Substitutions in a nanobody modelled against Methylopila 4-oxalocrotonate tautomerase

Target, 4-oxalocrotonate tautomerase from Methylopila: MPLVRVSLLKGRSAAAKRAIADGVYDALRAVFSVPEDDKFVVFHEHDADGFIFEPSYLGVAHDDGLVILQIAISDGRTVELKQAFYRSVVERLQADPGVEPRNVFINLIEVRKENWSFGDGVAQYV

Starting nanobody (VHH): QVQLVESGGGVVQTGDSLMLSCTVSGHISDDDVLGWFRQTPRKQREFVAAITALFGVTIYGNSVKGRFTVSRDNAKNMVYLRMNSLKPEDTAVYFCAVNLNYLYNWRVPENYDYWGQGTQVTVSS

Folding the sequences together gives this model.
């Protein structure tokens, strides 16, 4: 079960946000073998005062098109799979809705099974 | 070095379908993007479609979206462009091209390092 949080400036259309959600989920499926019917994506849209970023970081240039993806996933995947995932997301978001690769910022958050509760106060993965 | 040869061009009627092929001589790297462009006389090359080498992600120019499909066969080093519902406006020389770095904008012809010589497609009214 991946949980995706998308943080970005306000102003993208509903279609563009849907394309971001779909592209991230398709990458999760293609690279991390996430099953069908496992799409949870939450958008956090900000005014400029609430979205502060460096215009350059470790040689990567960022602008107002920046999309920050925080993705909670099960632990245990290899570095090679994670690297493939980052590339898959970049390719898919460049294709639709046209996010420049330099503006795709990804933070994977690995989570143990016992740290999930999907409702009813139950740890469904334990 | 990469060499590209297009084939499958010709004269067709409005509404017909046509499939172009591009034979790629040399190695296709995982970083490559395989693109199709078209050009009429005295106009800039127009982006038609592209497909990425590693994940096969596709994009299309607005004028062809929904009508054209780009695909590839890695075993044969081939790239295809299936063109459905052809219109007279699709008349052009069609070029296959390779962009060596998927991080560069796939719609921009200046980002493509290798080009074929082109194949003529003519769509009669």
């Amino acid at each position: 079960m991946p949980l995706v949080r998308v943080s970005l400036l306000k102003g993208r259309s509903a279609a563009a946000k849907r394309a971001i959600a779909d592209g991230v989920y398709d990458a999760l499926r293609a690279v991390f073998s996430v099953p069908e019917d496992d799409k949870f994506v939450v958008f956090h849209e900000h005014d400029a005062d609430g979205f502060i970023f460096e215009p350059s970081y470790l040689g990567v240039a960022h602008d107002d098109g920046l999309v920050i993806l925080q993705i909670a996933i099960s632990d245990g995947r290899t570095v090679e799979l994670k690297q493939a995932f980052y590339r898959s997301v970049v390719e898919r978001l460049q294709a639709d809705p046209g996010v420049e690769p330099r503006n795709v910022f990804i933070n994977l958050i690995e989570v143990r099974k016992e740290n999930w509760s999907f409702g009813d106060g139950v740890a469904q993965y334990v | 070095q990469v060499q590209l040869v297009e084939s499958g061009g010709g004269v067709v009627q409005t509404g017909d379908s046509l499939m172009l092929s591009c034979t790629v001589s040399g190695h296709i790297s995982d970083d490559d993007v395989l693109g199709w462009f078209r050009q009429t006389p005295r106009k800039q090359r127009e982006f038609v479609a592209a497909i990425t080498a590693l994940f096969g992600v596709t994009i299309y120019g607005n004028s062809v979206k929904g009508r054209f499909t780009v695909s590839r066969d890695n075993a044969k080093n081939m790239v295809y462009l299936r063109m459905n519902s052809l219109k007279p406006e699709d008349t052009a020389v069609y070029f296959c091209a390779v962009n060596l770095n998927y991080l560069y904008n796939w719609r921009v012809p200046e980002n493509y390092d290798y080009w074929g010589q082109g194949t003529q497609v003519t769509v009669s009214s």

The site was a largely helical surface of the target. Its charged and polar residues, Arg87, Ser88, Glu91, Arg92 and Gln94, lay among the nonpolar Val31, Ala84, Val90, Ala95 and Pro101. All structures and outcomes described here were computed, and none was measured.

Residues were numbered sequentially along each chain, without an antibody numbering scheme. Every substitution was in the binder, and each candidate was built from and compared with the reference, the best design up to that point.

1. Asp30Tyr in CDR1 was combined with Val57Lys in CDR2. Asp30 had shared a backbone hydrogen bond with the target's Arg87, and Val57 had rested against its Glu91 and Arg92. In the prediction, the pair seemed to hurt binding badly. No reliable pose emerged, so new contacts could not be assigned. Lysine might have paired with Glu91, but would also have brought a positive charge close to Arg92.

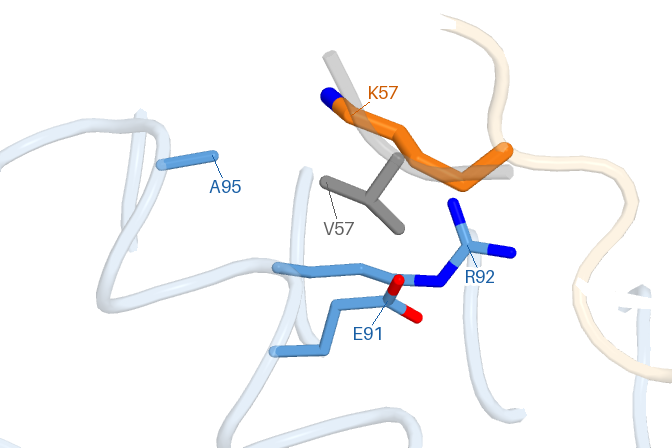
Val57Lys beside Glu91, Arg92 and Ala95, with the old side chain in gray, the new one in orange and target residues in blue. In every panel, a dashed line is a polar contact in that particular model; the description keeps to bonds found in a majority of the models.

2. Asp31Tyr in CDR1 accompanied Tyr102Arg in CDR3. Asp31 had formed a salt bridge with the target's Arg87. Tyr102 had hydrogen-bonded to that arginine, packed against Arg87, Val90 and Glu91, and shared a backbone hydrogen bond with Gln94. The binder bearing both was predicted to underperform the reference by a wide margin. Its placement was uncertain, but removing a negative partner of Arg87 while adding a positive neighbour plausibly disfavored the complex.

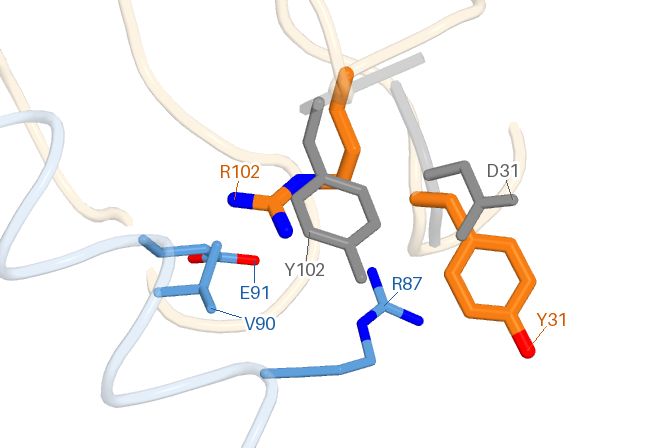
Tyr102Arg and Asp31Tyr, overlaid on the earlier pose, near the target's Arg87, Val90 and Glu91.

3. Tyr104Leu and Asn105Pro altered adjacent CDR3 residues that had only grazed the target's Gln94. The computed effect on binding was favorable, and this candidate became the reference. Both new residues remained marginal to Gln94, and the binder's Tyr102 lost its packing against Val90, so the contacts did not explain the gain. Proline restricts the backbone and may have steadied the loop, although its contribution could not be separated from that of leucine.

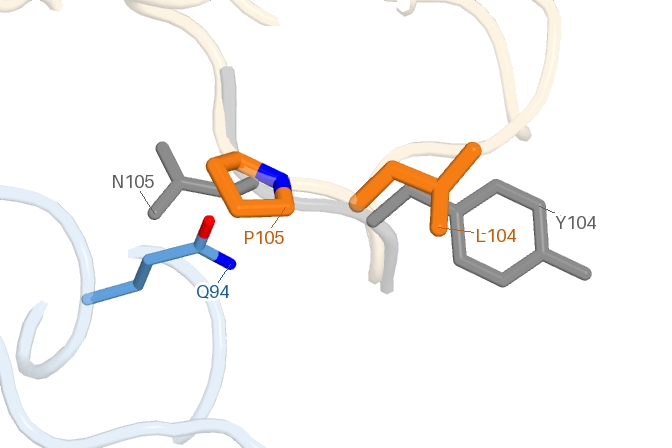
Tyr104Leu and Asn105Pro next to the target's Gln94.

4. Thr52His and Val57Asp both fell in CDR2. Thr52 had hydrogen-bonded to and lain against the target's Glu91, while Val57 had contacted Glu91 and Arg92. The binder's predicted hold became much looser, and no dependable pose was obtained. Histidine may have been unable to reproduce the short threonine hydrogen bond, and aspartate may have been repelled by Glu91.

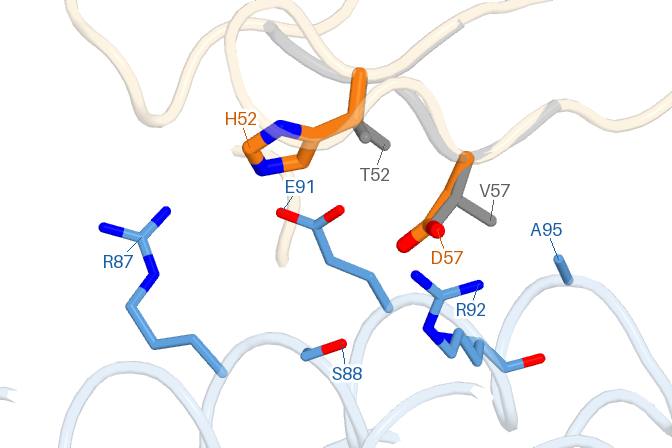
Val57Asp and Thr52His, overlaid on the earlier pose, with the target's Arg87, Ser88, Glu91, Arg92 and Ala95.

5. Tyr102Thr was paired with Pro105Ile. Tyr102 had packed against the target's Arg87 and Glu91 and made hydrogen bonds to Arg87 and Gln94, whereas Pro105 had merely brushed Gln94. The target was predicted to find this candidate a far looser partner. The complex could not be modelled with confidence. Threonine was probably too small to replace the ring, and losing proline may have relaxed the loop.

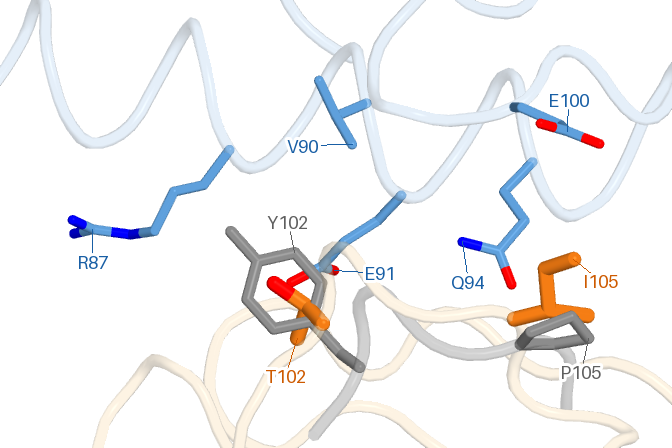
Tyr102Thr and Pro105Ile with the target's Arg87, Val90, Glu91, Gln94 and Glu100.

6. Asp30Ser and Tyr102Trp replaced residues that had each hydrogen-bonded to the target's Arg87, with Tyr102 also contacting Glu91 and Gln94. Together they strengthened predicted binding, and both were carried into the new reference. Ser30 kept the backbone hydrogen bond. Trp102 gave up the hydrogen bond to Arg87, but packed against Arg87, Val90 and Glu91 and retained the backbone bond with Gln94. The broader indole ring, which restored the Val90 contact, may have covered this patch better, though neither substitution was tested alone.

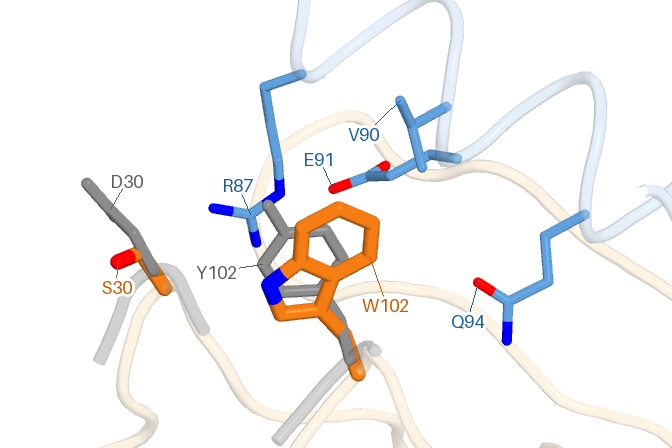
Tyr102Trp and Asp30Ser near the target's Arg87, Val90, Glu91 and Gln94.

7. Ser30Tyr and Trp102His revisited the same positions, where Ser30 had made the backbone bond with the target's Arg87 and Trp102 had covered Arg87, Val90 and Glu91. As modelled, the pair seemed to damage binding severely, leaving no trustworthy pose. Histidine's smaller, more polar ring may have covered too little. Tyr30 had also been present in candidate 1, so bulk at that position was another possible cause.

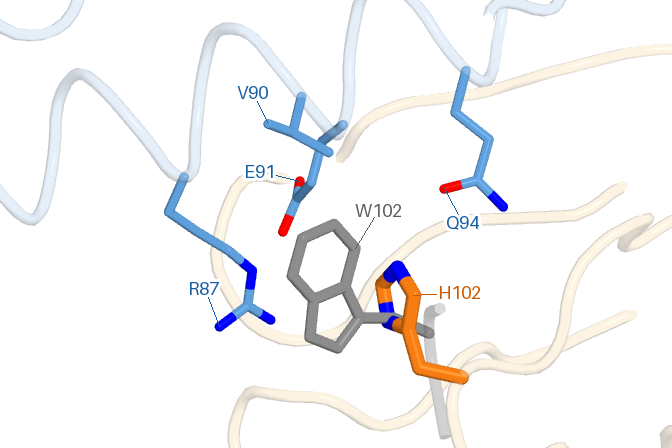
Trp102His, overlaid on the earlier pose, against the target's Arg87, Val90, Glu91 and Gln94.

8. Asp31Glu was combined with Phe55Glu in CDR2. Asp31 had supplied the salt bridge to the target's Arg87, and Phe55 had nestled among its Val31, Ala84, Arg87, Ser88 and Glu91. The binder bearing these substitutions fell far short of the reference in predicted binding. Its position on the target was unresolved. Glu31 preserved the negative charge, so the likelier problem was a carboxylate at position 55, in partly nonpolar surroundings and close to Glu91.

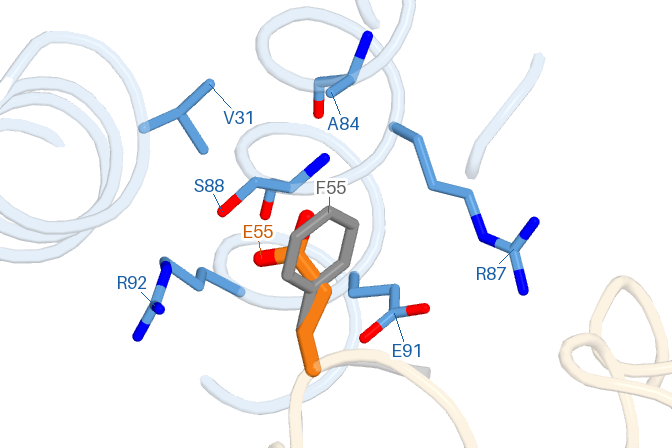
Phe55Glu, overlaid on the earlier pose, among the target's Val31, Ala84, Arg87, Ser88, Glu91 and Arg92.

9. Val57Trp enlarged the residue against the target's Glu91 and Arg92, while Trp102Val shrank the one across Arg87, Val90 and Glu91. The computed effect was strongly unfavorable for binding, and no convincing pose was found. Valine kept position 102 hydrophobic but probably lacked the necessary reach, and tryptophan may have crowded position 57.

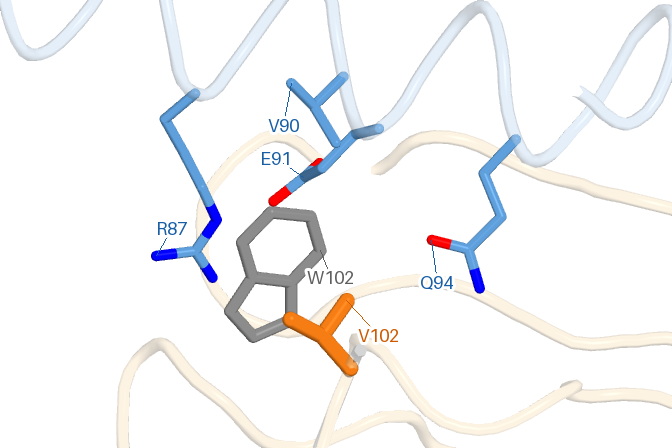
Trp102Val, overlaid on the earlier pose, with the target's Arg87, Val90, Glu91 and Gln94.

10. Ile59Val shortened a CDR2 side chain that had touched the target's Ala95, and Trp102Gln removed the ring lying over Arg87, Val90 and Glu91. The modelled hold on the target loosened greatly. With the pose in doubt, the cause could only be inferred. Exchanging a flat aromatic surface for a flexible amide seemed more disruptive than removing one carbon at position 59.

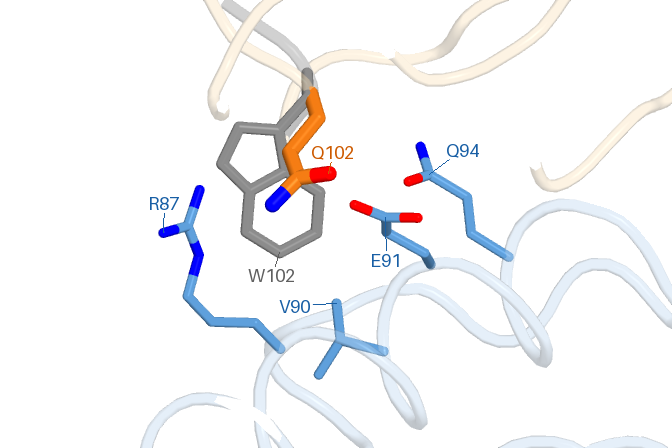
Trp102Gln beside the target's Arg87, Val90, Glu91 and Gln94.

11. Thr52Arg and Pro105Val replaced the threonine hydrogen-bonded to the target's Glu91 and the proline at the fringe of Gln94. The target was expected to find this binder a much looser partner, and no reliable arrangement was predicted. Although arginine complemented Glu91 in charge, it may have been too long for the space and too close to Arg87. The loss of proline could also have contributed.

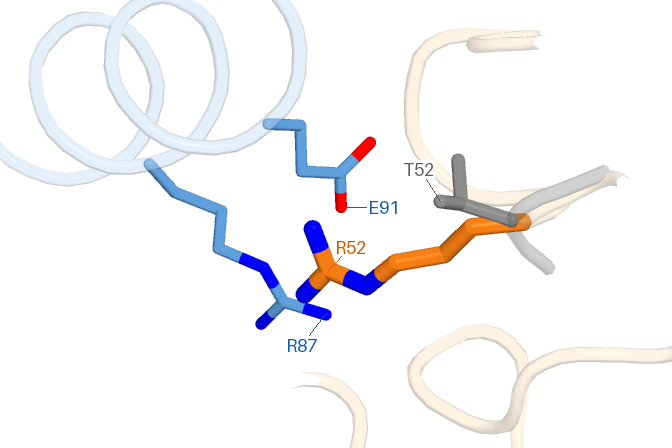
Thr52Arg, overlaid on the earlier pose, near the target's Arg87 and Glu91.

12. Leu54Lys and Phe55Gly changed neighbouring CDR2 residues. Leu54 had leaned on the target's Arg87, and Phe55 had spanned Val31, Ala84, Arg87, Ser88 and Glu91. The pair sharply weakened predicted binding and gave no credible pose. Glycine presumably left the phenyl ring's space empty, while lysine would have set a like charge beside Arg87.

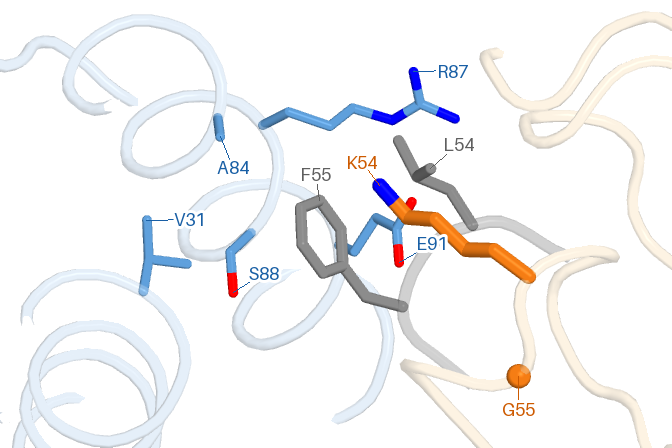
Phe55Gly and Leu54Lys, overlaid on the earlier pose, with the target's Val31, Ala84, Arg87, Ser88 and Glu91.

13. Thr52Asn and Leu54Gln introduced amides where the binder had hydrogen-bonded to the target's Glu91 and packed against Arg87, respectively. In the model they seemed to hurt binding greatly, and the docking was uncertain. Both amides could donate hydrogen bonds, but threonine's geometry and leucine's nonpolar contact with the arginine may have mattered more.

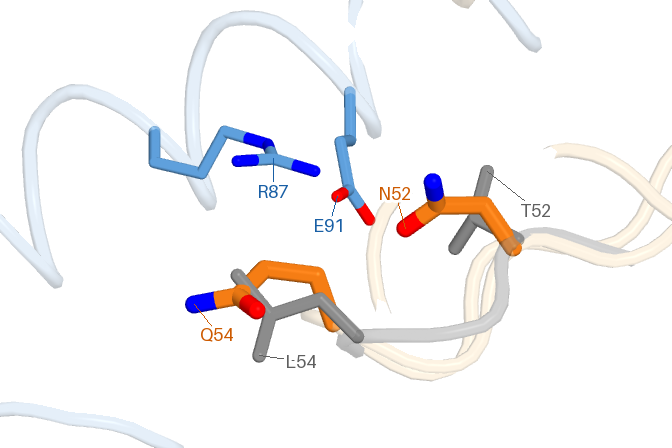
Leu54Gln and Thr52Asn, overlaid on the earlier pose, beside the target's Arg87 and Glu91.

14. Trp102Asp was paired with Leu103Ser in CDR3. Trp102 had covered the target's Arg87, Val90 and Glu91, and Leu103 had rested on Pro101. The binder bearing both was computed to perform far below the reference, with no well-defined pose. Small polar residues probably stripped away much of the loop's packing surface, and any attraction of aspartate to Arg87 may have been offset by Glu91.

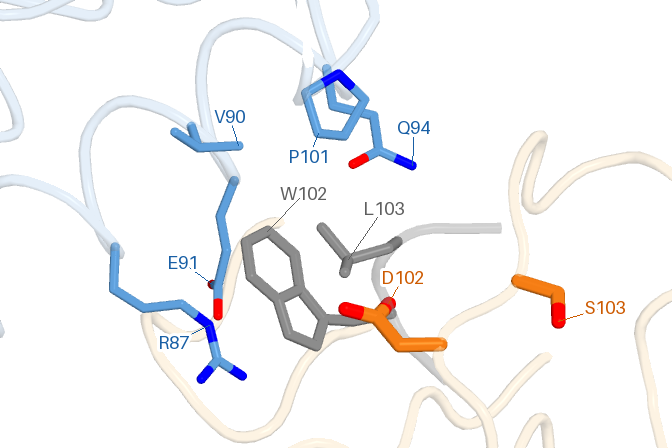
Trp102Asp and Leu103Ser, overlaid on the earlier pose, with the target's Arg87, Val90, Glu91, Gln94 and Pro101.

15. Pro105Val accompanied Trp106Arg in CDR3. Pro105 had scarcely met the target's Gln94, whereas Trp106 had lain across Glu91, Gln94 and Ala95. The predicted effect on binding was highly unfavorable. Val105 remained peripheral, and Arg106 hydrogen-bonded to Gln94 and the Glu91 backbone while packing against Gln94. Packing on Glu91 and Ala95 disappeared, as did the backbone hydrogen bond between the binder's Trp102 and Gln94. The new polar contacts apparently did not make up for the lost ring, a shifted loop, or both.

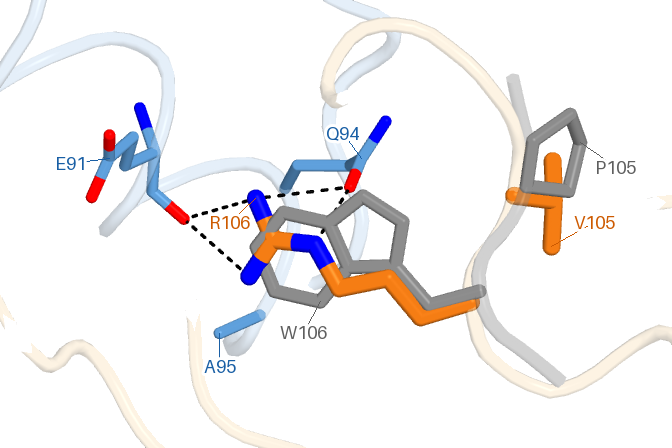
Trp106Arg and Pro105Val near the target's Glu91, Gln94 and Ala95.

16. Trp102Tyr and Trp106Arg replaced the tryptophans covering the target's Arg87, Val90 and Glu91, and its Glu91, Gln94 and Ala95, respectively. The binder's computed hold was far looser, and no pose could be trusted. Tyr102 had been accommodated in earlier references, and Arg106 was shared with candidate 15. Suspicion therefore fell mainly on the loss of Trp106, although this was not isolated.

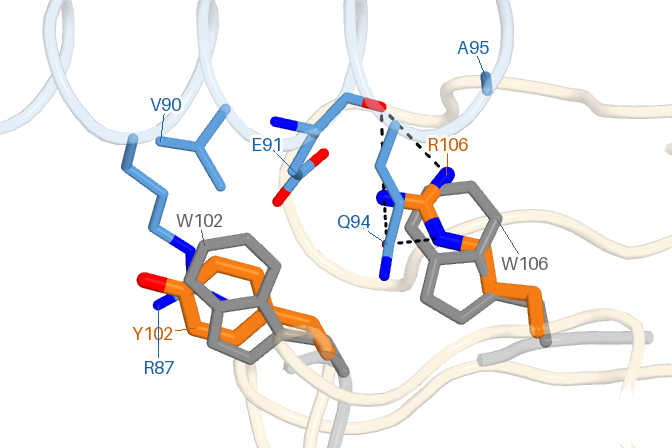
Trp102Tyr and Trp106Arg with the target's Arg87, Val90, Glu91, Gln94 and Ala95.

17. Asp31Gly removed the side chain salt-bridged to the target's Arg87, and Phe55Leu replaced the ring set among Val31, Ala84, Arg87, Ser88 and Glu91. The target was predicted to find this candidate a much looser partner. Its placement was unreliable. Leucine, though hydrophobic, may have filled the space incompletely, and the missing salt bridge could equally have been responsible.

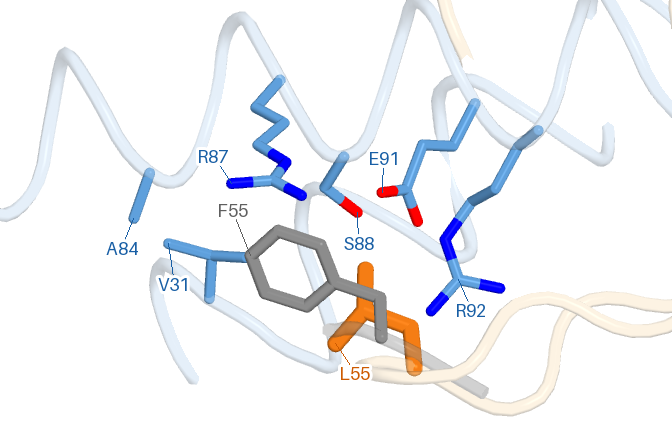
Phe55Leu among the target's Val31, Ala84, Arg87, Ser88, Glu91 and Arg92.

Candidate 6 was the best design overall, carrying Asp30Ser, Tyr102Trp, Tyr104Leu and Asn105Pro. Its predicted binding was far better than that of the starting nanobody, and its interface was modelled with moderate confidence.

Final nanobody: QVQLVESGGGVVQTGDSLMLSCTVSGHISSDDVLGWFRQTPRKQREFVAAITALFGVTIYGNSVKGRFTVSRDNAKNMVYLRMNSLKPEDTAVYFCAVNLNWLLPWRVPENYDYWGQGTQVTVSS

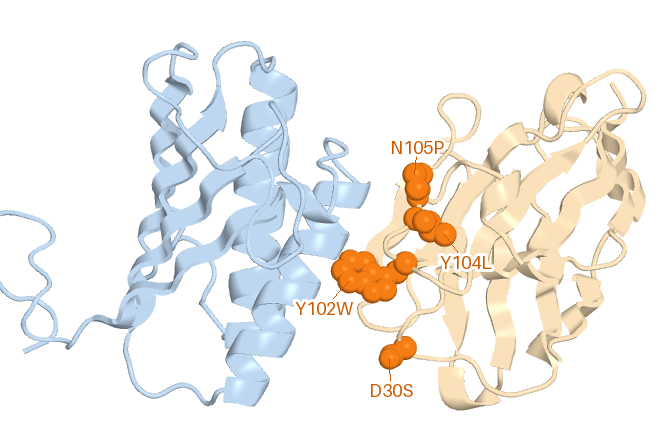
The whole final complex, with the target in pale blue, the binder in pale orange and side chains that differ from the start as orange spheres.

Because substitutions came in pairs, preferences at single positions remained inferences. The predictions favored broad aromatic coverage of the target's helical face, centred on Arg87 and Glu91. In the binder, Phe55 occupied the patch by Val31 and Ala84, Trp102 reached Val90, and Trp106 covered Gln94 and Ala95. Around these rings, aliphatic Leu54, Val57, Ile59 and Leu103 met the target's Arg87, Arg92, Ala95 and Pro101, respectively. The favored polar partners were short, with Asp31 and the Ser30 backbone bond serving Arg87 and Thr52 serving Glu91. Leu104 and Pro105 were favored together, perhaps for shaping CDR3.

The predictions disfavored candidates that traded these rings for nonaromatic or more polar side chains, added bulk at positions 30, 52 or 57, or placed new charges at packing positions. Despite its charged residues, this site appeared to prefer close nonpolar packing, supported by well-placed hydrogen bonds and the salt bridge to Arg87.